# Substitutions in a minibinder against a cyclophilin-like protein

The target is a cyclophilin-like domain-containing protein from Pseudomonadota. Every structure and binding effect described here is computed, and none has been measured.

Target sequence: MPIPIQITAGQTVLNAVLNDTTTARALAARLPMTVEGQRAEFDYCCIARTALETNPAELQDGWTNGDLLYGGGWFAILFAGQEQSKSYRDQMIVGHLEKGELARVRALGANESFTLSLR

Starting binder, 73 residues: NLDDGLFKLRKILMKAFDSSFVYSIFERVYARIEEKGLEEEDIDLDILVELAIEIDPDLKEEIEELVKEYEEQ

The predicted pose of the binder on its target:
Amino acid sequence: MPIPIQITAGQTVLNAVLNDTTTARALAARLPMTVEGQRAEFDYCCIARTALETNPAELQDGWTNGDLLYGGGWFAILFAGQEQSKSYRDQMIVGHLEKGELARVRALGANESFTLSLR
Amino acid sequence: NLDDGLFKLRKILMKAFDSSFVYSIFERVYARIEEKGLEEEDIDLDILVELAIEIDPDLKEEIEELVKEYEEQ
């Protein structure tokens, strides 16, 4: 069952959906949460500090732009790089931004505080 | 501080290692911080690097080279 969430950065509210993976369900159970993110070439990488359980069968190589990732106590909003992403093996993709939200996340600043909440 | 150190270590390790491996290191780093009772205000990049090396000693030389390269920029 997909789980609708919001990701809020200041006045910007991004709609997203968590998928049905083991990790996504564990993440949903911890919402609301606030993570501090820094902008990089392909994503916002955000400190979440808590490792969540992972089913190895649910890992994938690469991502699609708009994907959300959770690994090793890090949360990421992947806004670019999907064409080069296959070299990034064994990614824990936990969700995806809804259509139209990608441009809005790309317009955000260098450092952002993101609050994740159930919708 | 701890957050700055975490971002720096992530950037350093991502230059040479697969992200999934890097994530496994961070999982164990958090566990070692708790086990040792380290205070967040006392943790910086140097301490995080020491923890990473303790976790995977076979990578000591490579991690030290990556840190040196990072600091030279």
């Amino acid at each position: 069952m997909p789980i609708p969430i919001q990701i809020t950065a200041g006045q910007t509210v991004l709609n997203a959906v968590l998928n049905d993976t083991t990790t996504a369900r564990a993440l949903a159970a911890r919402l609301p949460m606030t993570v501090e993110g820094q902008r990089a070439e392909f994503d916002y990488c955000c400190i979440a500090r808590t490792a969540l359980e992972t089913n190895p069968a649910e890992l994938q190589d690469g991502w699609t732009n708009g994907d959300l990732l959770y690994g090793g106590g890090w949360f990421a909003i992947l806004f670019a790089g999907q064409e080069q992403s296959k070299s990034y093996r064994d990614q824990m993709i936990v969700g995806h931004l809804e259509k139209g939200e990608l441009a809005r996340v790309r317009a955000l600043g260098a450092n952002e505080s993101f609050t994740l909440s159930l919708r | 501080n701890l957050d700055d150190g975490l971002f720096k270590l992530r950037k350093i390790l991502m230059k040479a290692f697969d992200s999934s491996f890097v994530y496994s290191i961070f999982e164990r780093v958090y566990a070692r911080i708790e086990e040792k009772g380290l205070e967040e205000e006392d943790i910086d990049l140097d301490i995080l690097v020491e923890l990473a090396i303790e976790i995977d000693p076979d990578l000591k030389e490579e991690i030290e080279e990556l840190v040196k390269e990072y600091e030279e920029q």

The binder lays two helices against the target's strands and loops. Its first helix covers target Cys45, Ile47 and Trp74, while its second runs past Trp74 and the Gly71–Gly72 turn toward Arg49. Each variant is compared with the reference, the best design so far. Substituted residues always belong to the binder.

## Glu40 to Asp

Glu40, in a loop, forms a salt bridge with target Arg49. Is Asp an improvement?

Result: Yes, a predicted improvement, and it becomes the reference. The bridge persists, so the shorter side chain may hold the same charge with less flexibility.

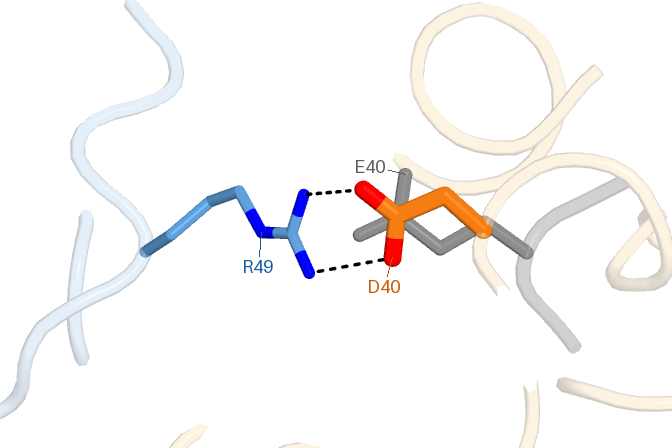
Glu40 to Asp beside Arg49, with the old side chain gray, the new one orange and target residues blue. Each close-up shows one of several predicted models, with close polar atoms joined by dashes; only those that persist from model to model count as bonds in the text.

## Arg10 to Leu, Phe26 to Asn, Glu27 to Ala, Asp40 to Phe

Arg10 touches target Cys45 and Trp74, Phe26 touches Trp74, Glu27 meets Ala51, and Asp40 pairs with Arg49. How is the bound state affected?

Result: It is predicted to be greatly destabilised, with no reliable placement. Removing an aromatic ring and a salt bridge together could explain this.

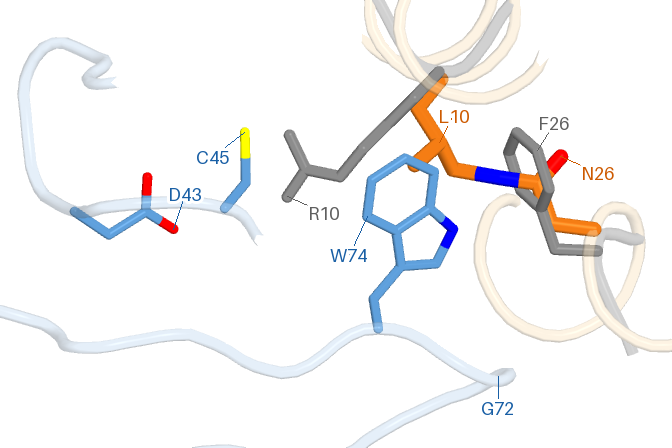
Arg10 to Leu and Phe26 to Asn, overlaid on the earlier pose near target Cys45 and Trp74.

## Glu27 to Asp, Tyr30 to Phe

On the second helix, Glu27 rests against target Ala51 and Tyr30 against Arg49. Is this pair an upgrade?

Result: Yes, a predicted upgrade, and both are kept. Asp27 moves to target Gly72, Phe30 adds Gly73, and Phe26 also reaches Gly72. The trimmed side chains may fit closer to the glycine loop, though their contributions cannot be separated.

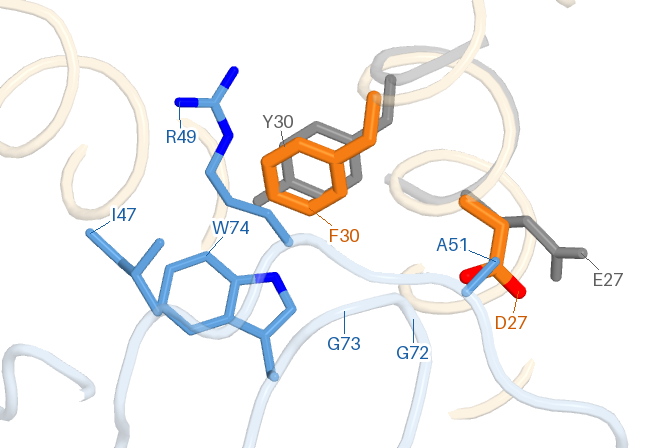
Glu27 to Asp and Tyr30 to Phe near target Arg49, Ala51, Gly72 and Gly73.

## Tyr23 to Asn, Ile55 to Val

Tyr23 covers target Leu69, Gly71, Gly72 and Trp74; Ile55, on the third helix, has no steady partner. What is likely to happen to binding?

Result: Little change is predicted, so the reference stays. Asn23 keeps only the glycines, Phe7 loses target Cys45, and Phe26 loses Gly72. The contacts do not explain this tolerance.

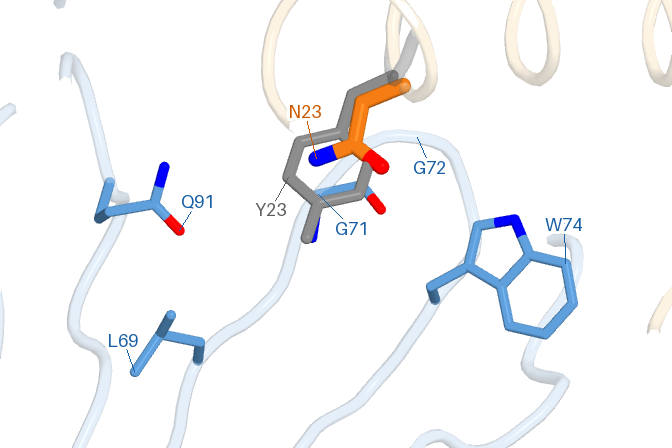
Tyr23 to Asn beside target Leu69, Gly71, Gly72 and Trp74.

## Phe26 to Asn, Phe30 to Tyr

Phe26 lies against target Gly72 and Trp74, and Phe30 against Arg49 and Gly73. Does this variant improve on the reference?

Result: No, it is a large predicted step backward, without a dependable pose. Earlier designs accommodated Tyr30, so losing the ring at 26 is the likelier cause.

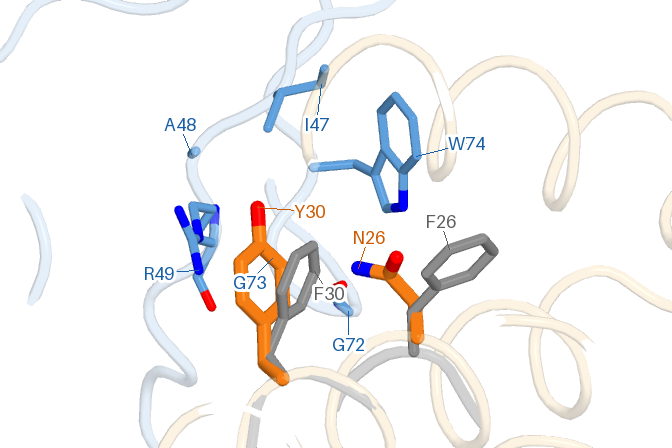
Phe26 to Asn and Phe30 to Tyr, overlaid on the earlier pose near target Arg49 and Trp74.

## Leu2 to Ile

Leu2, on the first helix, only grazes target Arg49. What does Ile do to the bound state?

Result: The modelled bound state is essentially unaltered, and Leu stays. Ile2 is just as peripheral, so its branching probably matters little.

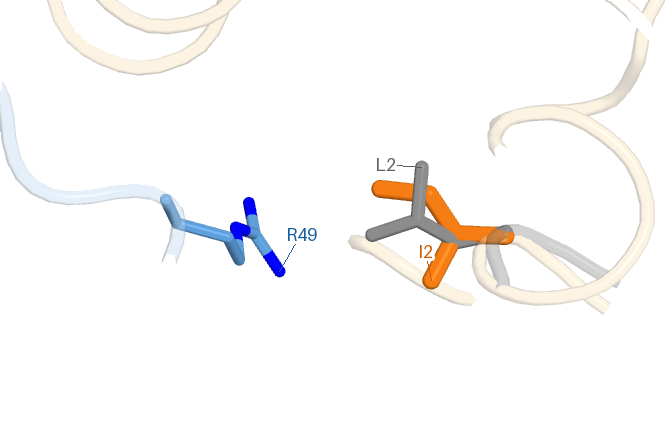
Leu2 to Ile near target Arg49.

## Phe7 to His, Arg10 to Ser, Tyr23 to Arg, Asp27 to Lys

Phe7 spans target Gly37, Gln38, Cys45, Ile47 and Trp74. Arg10 and Tyr23 also touch Trp74, and Asp27 meets Gly72. Is this an upgrade?

Result: No, a large predicted downgrade, with a shifted pose. His7 keeps only target Ile47, Ser10 hydrogen-bonds to Gln38, and Arg23 bridges to Asp43 while contacting Cys45 and Trp74. Binder Leu6 loses Trp74, and Ser19 its hydrogen bond to Gln91. The new polar contacts apparently cannot replace the lost packing.

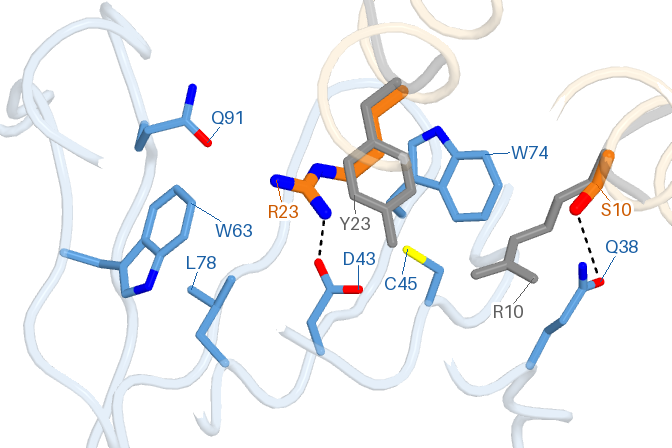
Tyr23 to Arg and Arg10 to Ser near target Gln38, Asp43 and Trp74, with the old binder overlaid on the new pose.

## Val29 to Ile

Val29, on the second helix, makes no lasting target contact. What is Ile likely to do to binding?

Result: Likely nothing, by prediction, and Val stays. The extra carbon finds no steady partner either.

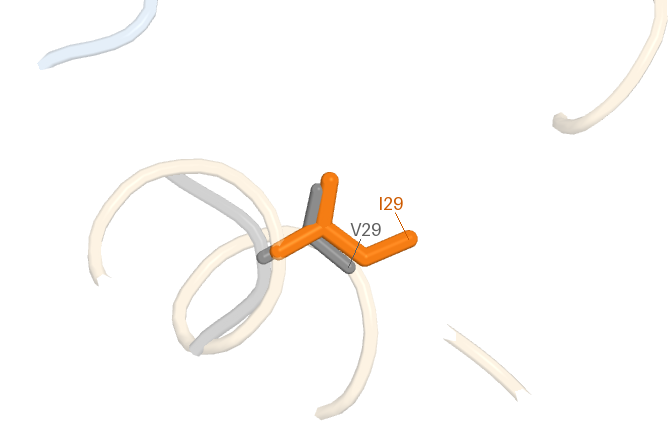
Val29 to Ile, with no target residue close enough to draw.

## Arg10 to Met, Ser20 to Arg

Arg10 lies on target Cys45 and Trp74, while Ser20 brushes Arg89 and Asp90. Is this pair an improvement?

Result: No, it is a predicted step backward. Met10 keeps both partners and Arg20 bridges to target Asp90, but Phe7 loses Cys45 and Phe26 loses Gly72. Those same losses were tolerated earlier, so the contacts leave the decline unexplained.

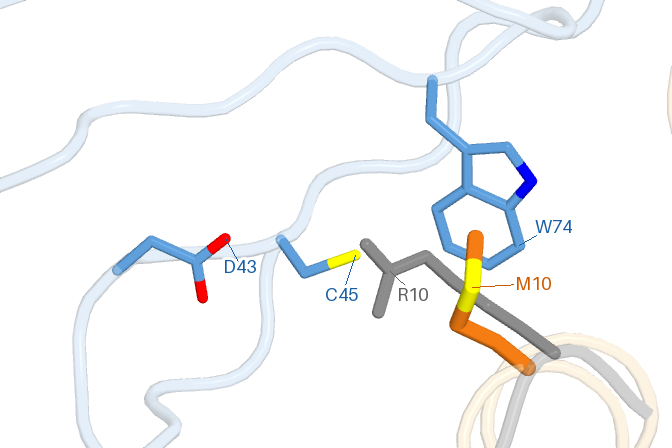
Arg10 to Met beside target Asp43, Cys45 and Trp74.

## Glu62 to Lys

Glu62, on the fourth helix, has no steady target partner. How does reversing its charge affect the bound state?

Result: It is predicted to be about as stable, and Glu stays. Lys62 is presumably too remote to matter, although Phe26 slips off target Gly72.

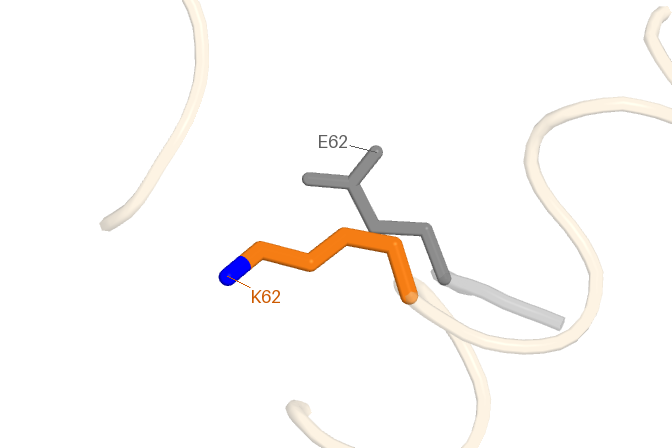
Glu62 to Lys, with no target residue close enough to draw.

## Phe7 to Asp, Ser19 to Phe, Ser20 to Asp, Ile33 to Arg

Phe7 covers the patch around target Ile47, and Ser19 hydrogen-bonds to Gln91. Ser20 skims Arg89 and Asp90, and Ile33 skims Arg49. Is this an upgrade?

Result: No, a steep predicted downgrade, with no trustworthy pose. A charge on the hydrophobic patch is a plausible cause, but Arg33 could also repel target Arg49.

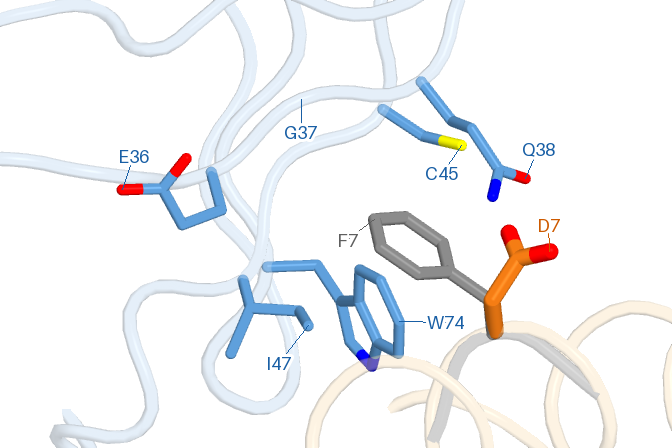
Phe7 to Asp, overlaid on the earlier pose near target Cys45, Ile47 and Trp74.

## Leu2 to Ile, Asp3 to Asn, Tyr23 to Phe, Asp56 to Glu

Leu2 grazes target Arg49, Asp3 touches Ile47, and Tyr23 covers Leu69, Gly71, Gly72 and Trp74. Asp56, in a loop, has no steady partner. What is the likely effect on binding?

Result: Binding is predicted to strengthen, and all four enter the reference. Their contacts are unchanged. Shedding a hydroxyl and a charge beside hydrophobic surface may ease burial, but only Ile2 has been tried alone, to no clear effect.

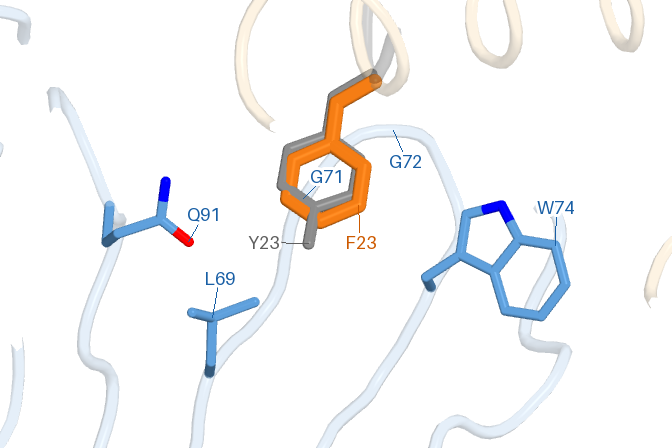
Tyr23 to Phe beside target Leu69, Gly71, Gly72 and Trp74.

## Asn3 to Leu, Arg10 to Lys, Phe23 to Tyr, Phe26 to Lys

Asn3 touches target Ile47. Arg10, Phe23 and Phe26 all meet Trp74, and in this reference Arg10 also bridges to Asp43. Is this variant an improvement?

Result: No, it is predicted to be far worse and cannot be placed confidently. Tyr23 was accommodated before; a charge replacing the ring at 26 is more suspect, though not isolated.

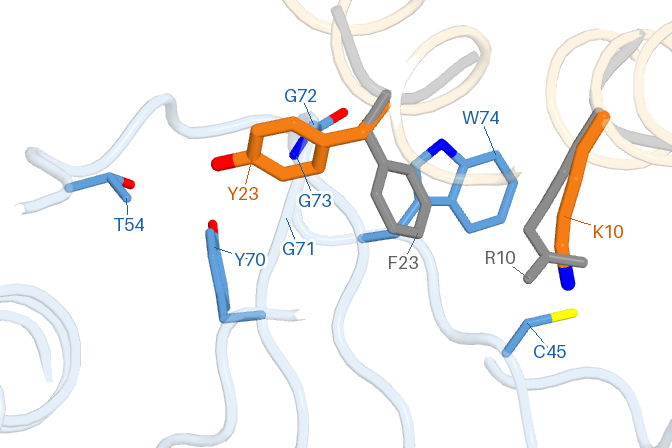
Phe23 to Tyr and Arg10 to Lys, overlaid on the earlier pose near target Cys45, Gly72 and Trp74.

## Asp27 to Thr

Asp27 sits against target Gly72. What impact does Thr have on the bound state?

Result: Its predicted stability hardly changes, and Asp stays. Thr27 touches target Ala51 instead, suggesting that this position needs no charge.

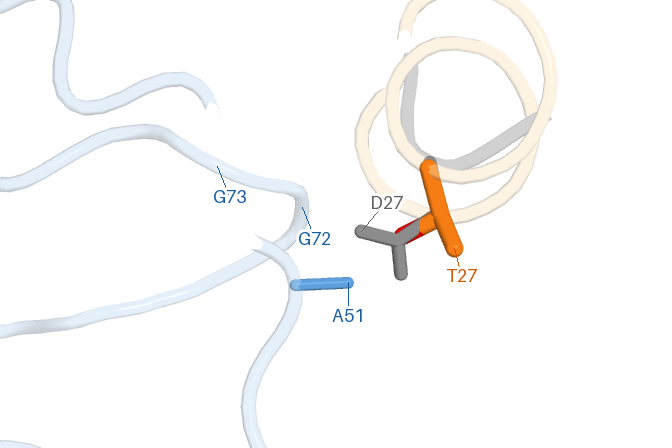
Asp27 to Thr near target Ala51, Gly72 and Gly73.

## Phe7 to Tyr, Phe26 to Leu

Phe7 lies across the target's strands, and both it and Phe26 touch Trp74. Is this pair an upgrade?

Result: No, a large predicted downgrade, leaving the pose uncertain. Both substitutions are conservative, which suggests that at least one site is strict: a hydroxyl may not fit at 7, or Leu may not replace a flat ring at 26.

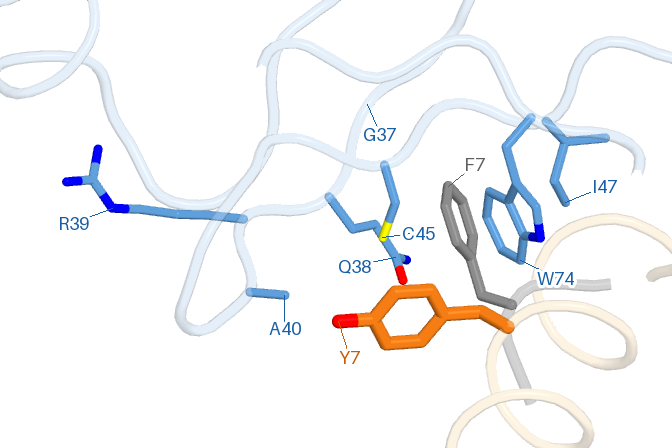
Phe7 to Tyr near target Gly37, Gln38, Cys45, Ile47 and Trp74.

## Phe7 to Asn, Ser19 to Gln, Ser20 to Lys, Phe23 to Ser

Phe7 and Phe23 flank target Trp74, Ser19 bonds to Gln91, and Ser20 brushes the Arg89–Gln91 loop. What is this likely to do to binding?

Result: It is predicted to diminish it sharply, and no convincing pose emerges. Replacing both rings with small polar groups probably strips away too much hydrophobic contact.

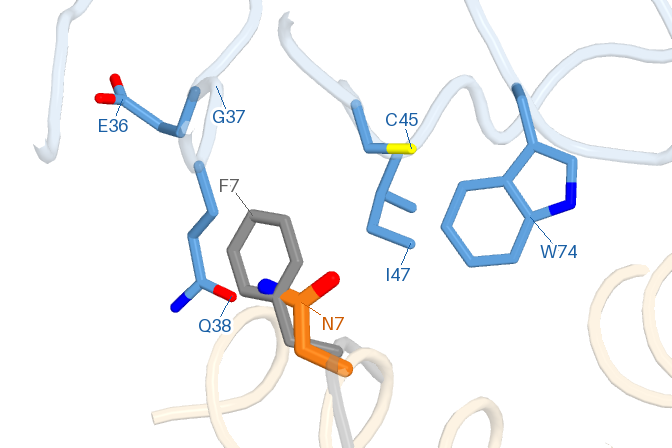
Phe7 to Asn near target Cys45, Ile47 and Trp74.

## Leu6 to Met, Arg10 to Gln, Ser20 to Ala, Phe23 to Leu

Leu6 touches target Ile47 and, like Arg10 and Phe23, Trp74. Arg10 also pairs with Asp43, while Ser20 is marginal. Does this improve on the reference?

Result: No, it is a large predicted setback, with no secure placement. Three neighbours of target Trp74 change and the Asp43 bridge becomes impossible, so the cause may be shared.

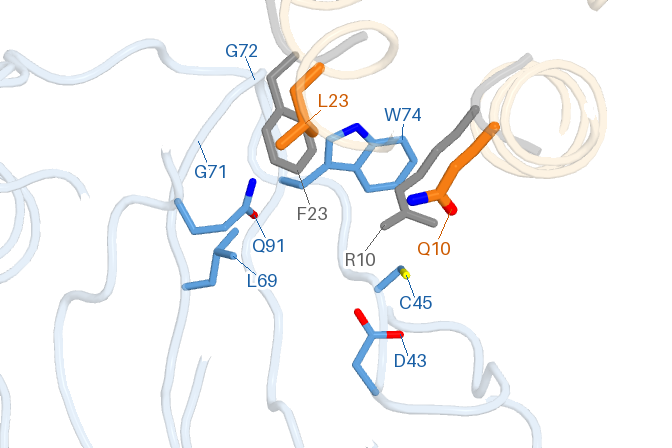
Phe23 to Leu and Arg10 to Gln near target Asp43, Leu69 and Trp74.

## Phe23 to Leu, Ile33 to Glu

Phe23 covers target Leu69, Gly71, Gly72 and Trp74; Ile33 hardly reaches Arg49. How does the bound state respond?

Result: It is predicted to be strongly destabilised. Leu23 loses target Leu69, while Glu33 bridges to Arg49, Ser19 gains Tyr88 and Phe30 gains Gly72. Asn23 lost Leu69 without penalty, so that loss is an incomplete explanation, and Glu33 may be costly despite its bridge.

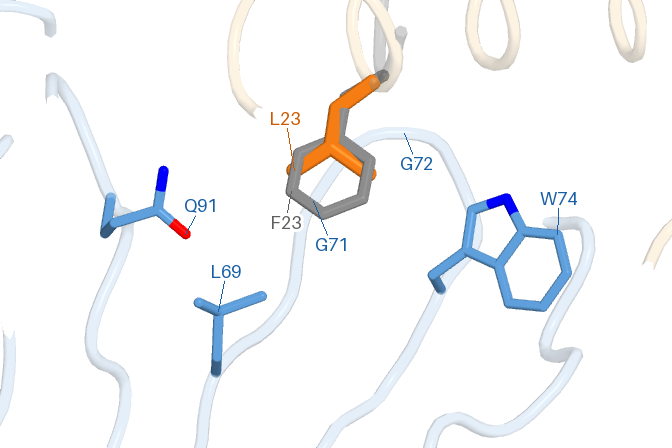
Phe23 to Leu beside target Leu69, Gly71, Gly72 and Trp74.

## What this target wants from a binder

The best design carries Ile2, Asn3, Phe23, Asp27, Phe30, Asp40 and Glu56. It is predicted to bind far better than the start, with a confidently modelled interface.

Best design: NINDGLFKLRKILMKAFDSSFVFSIFDRVFARIEEKGLEDEDIDLDILVELAIEIEPDLKEEIEELVKEYEEQ

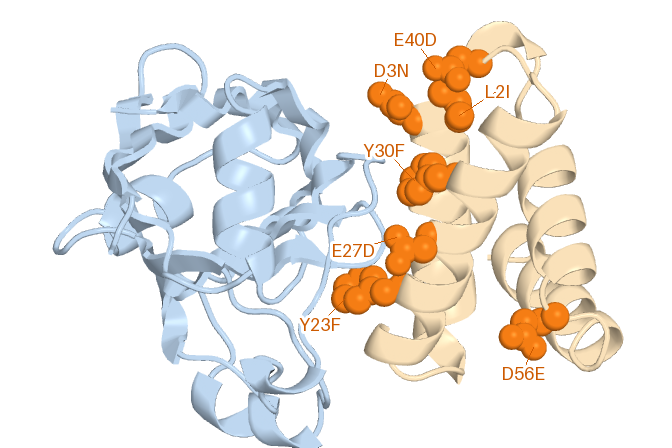
The whole complex, with the target pale blue, the binder pale orange and side chains that differ from the start as orange spheres.

The predictions favor a largely hydrophobic cluster around target Trp74 and Ile47, built from binder Leu6, Phe7, Phe23 and Phe26, with Arg10 lying along Trp74 and reaching Asp43. Every variant replacing Phe7, Arg10 or Phe26 fares worse, although none changes one of them alone. Position 23 is less clear: the best design has Phe, yet Asn is tolerated in place of Tyr.

At the rim, the predictions favor Asp40 over Glu against target Arg49, and Phe30 with a short residue at 27 beside the glycine loop. Ser19 retains its hydrogen bond to target Gln91. The single substitutions at binder positions 2, 29 and 62 make little difference.

They argue against polar or charged replacements for the rings at 7 and 26, and against counting on an extra salt bridge: the variants that add one through position 20, 23 or 33 are all predicted to bind less well.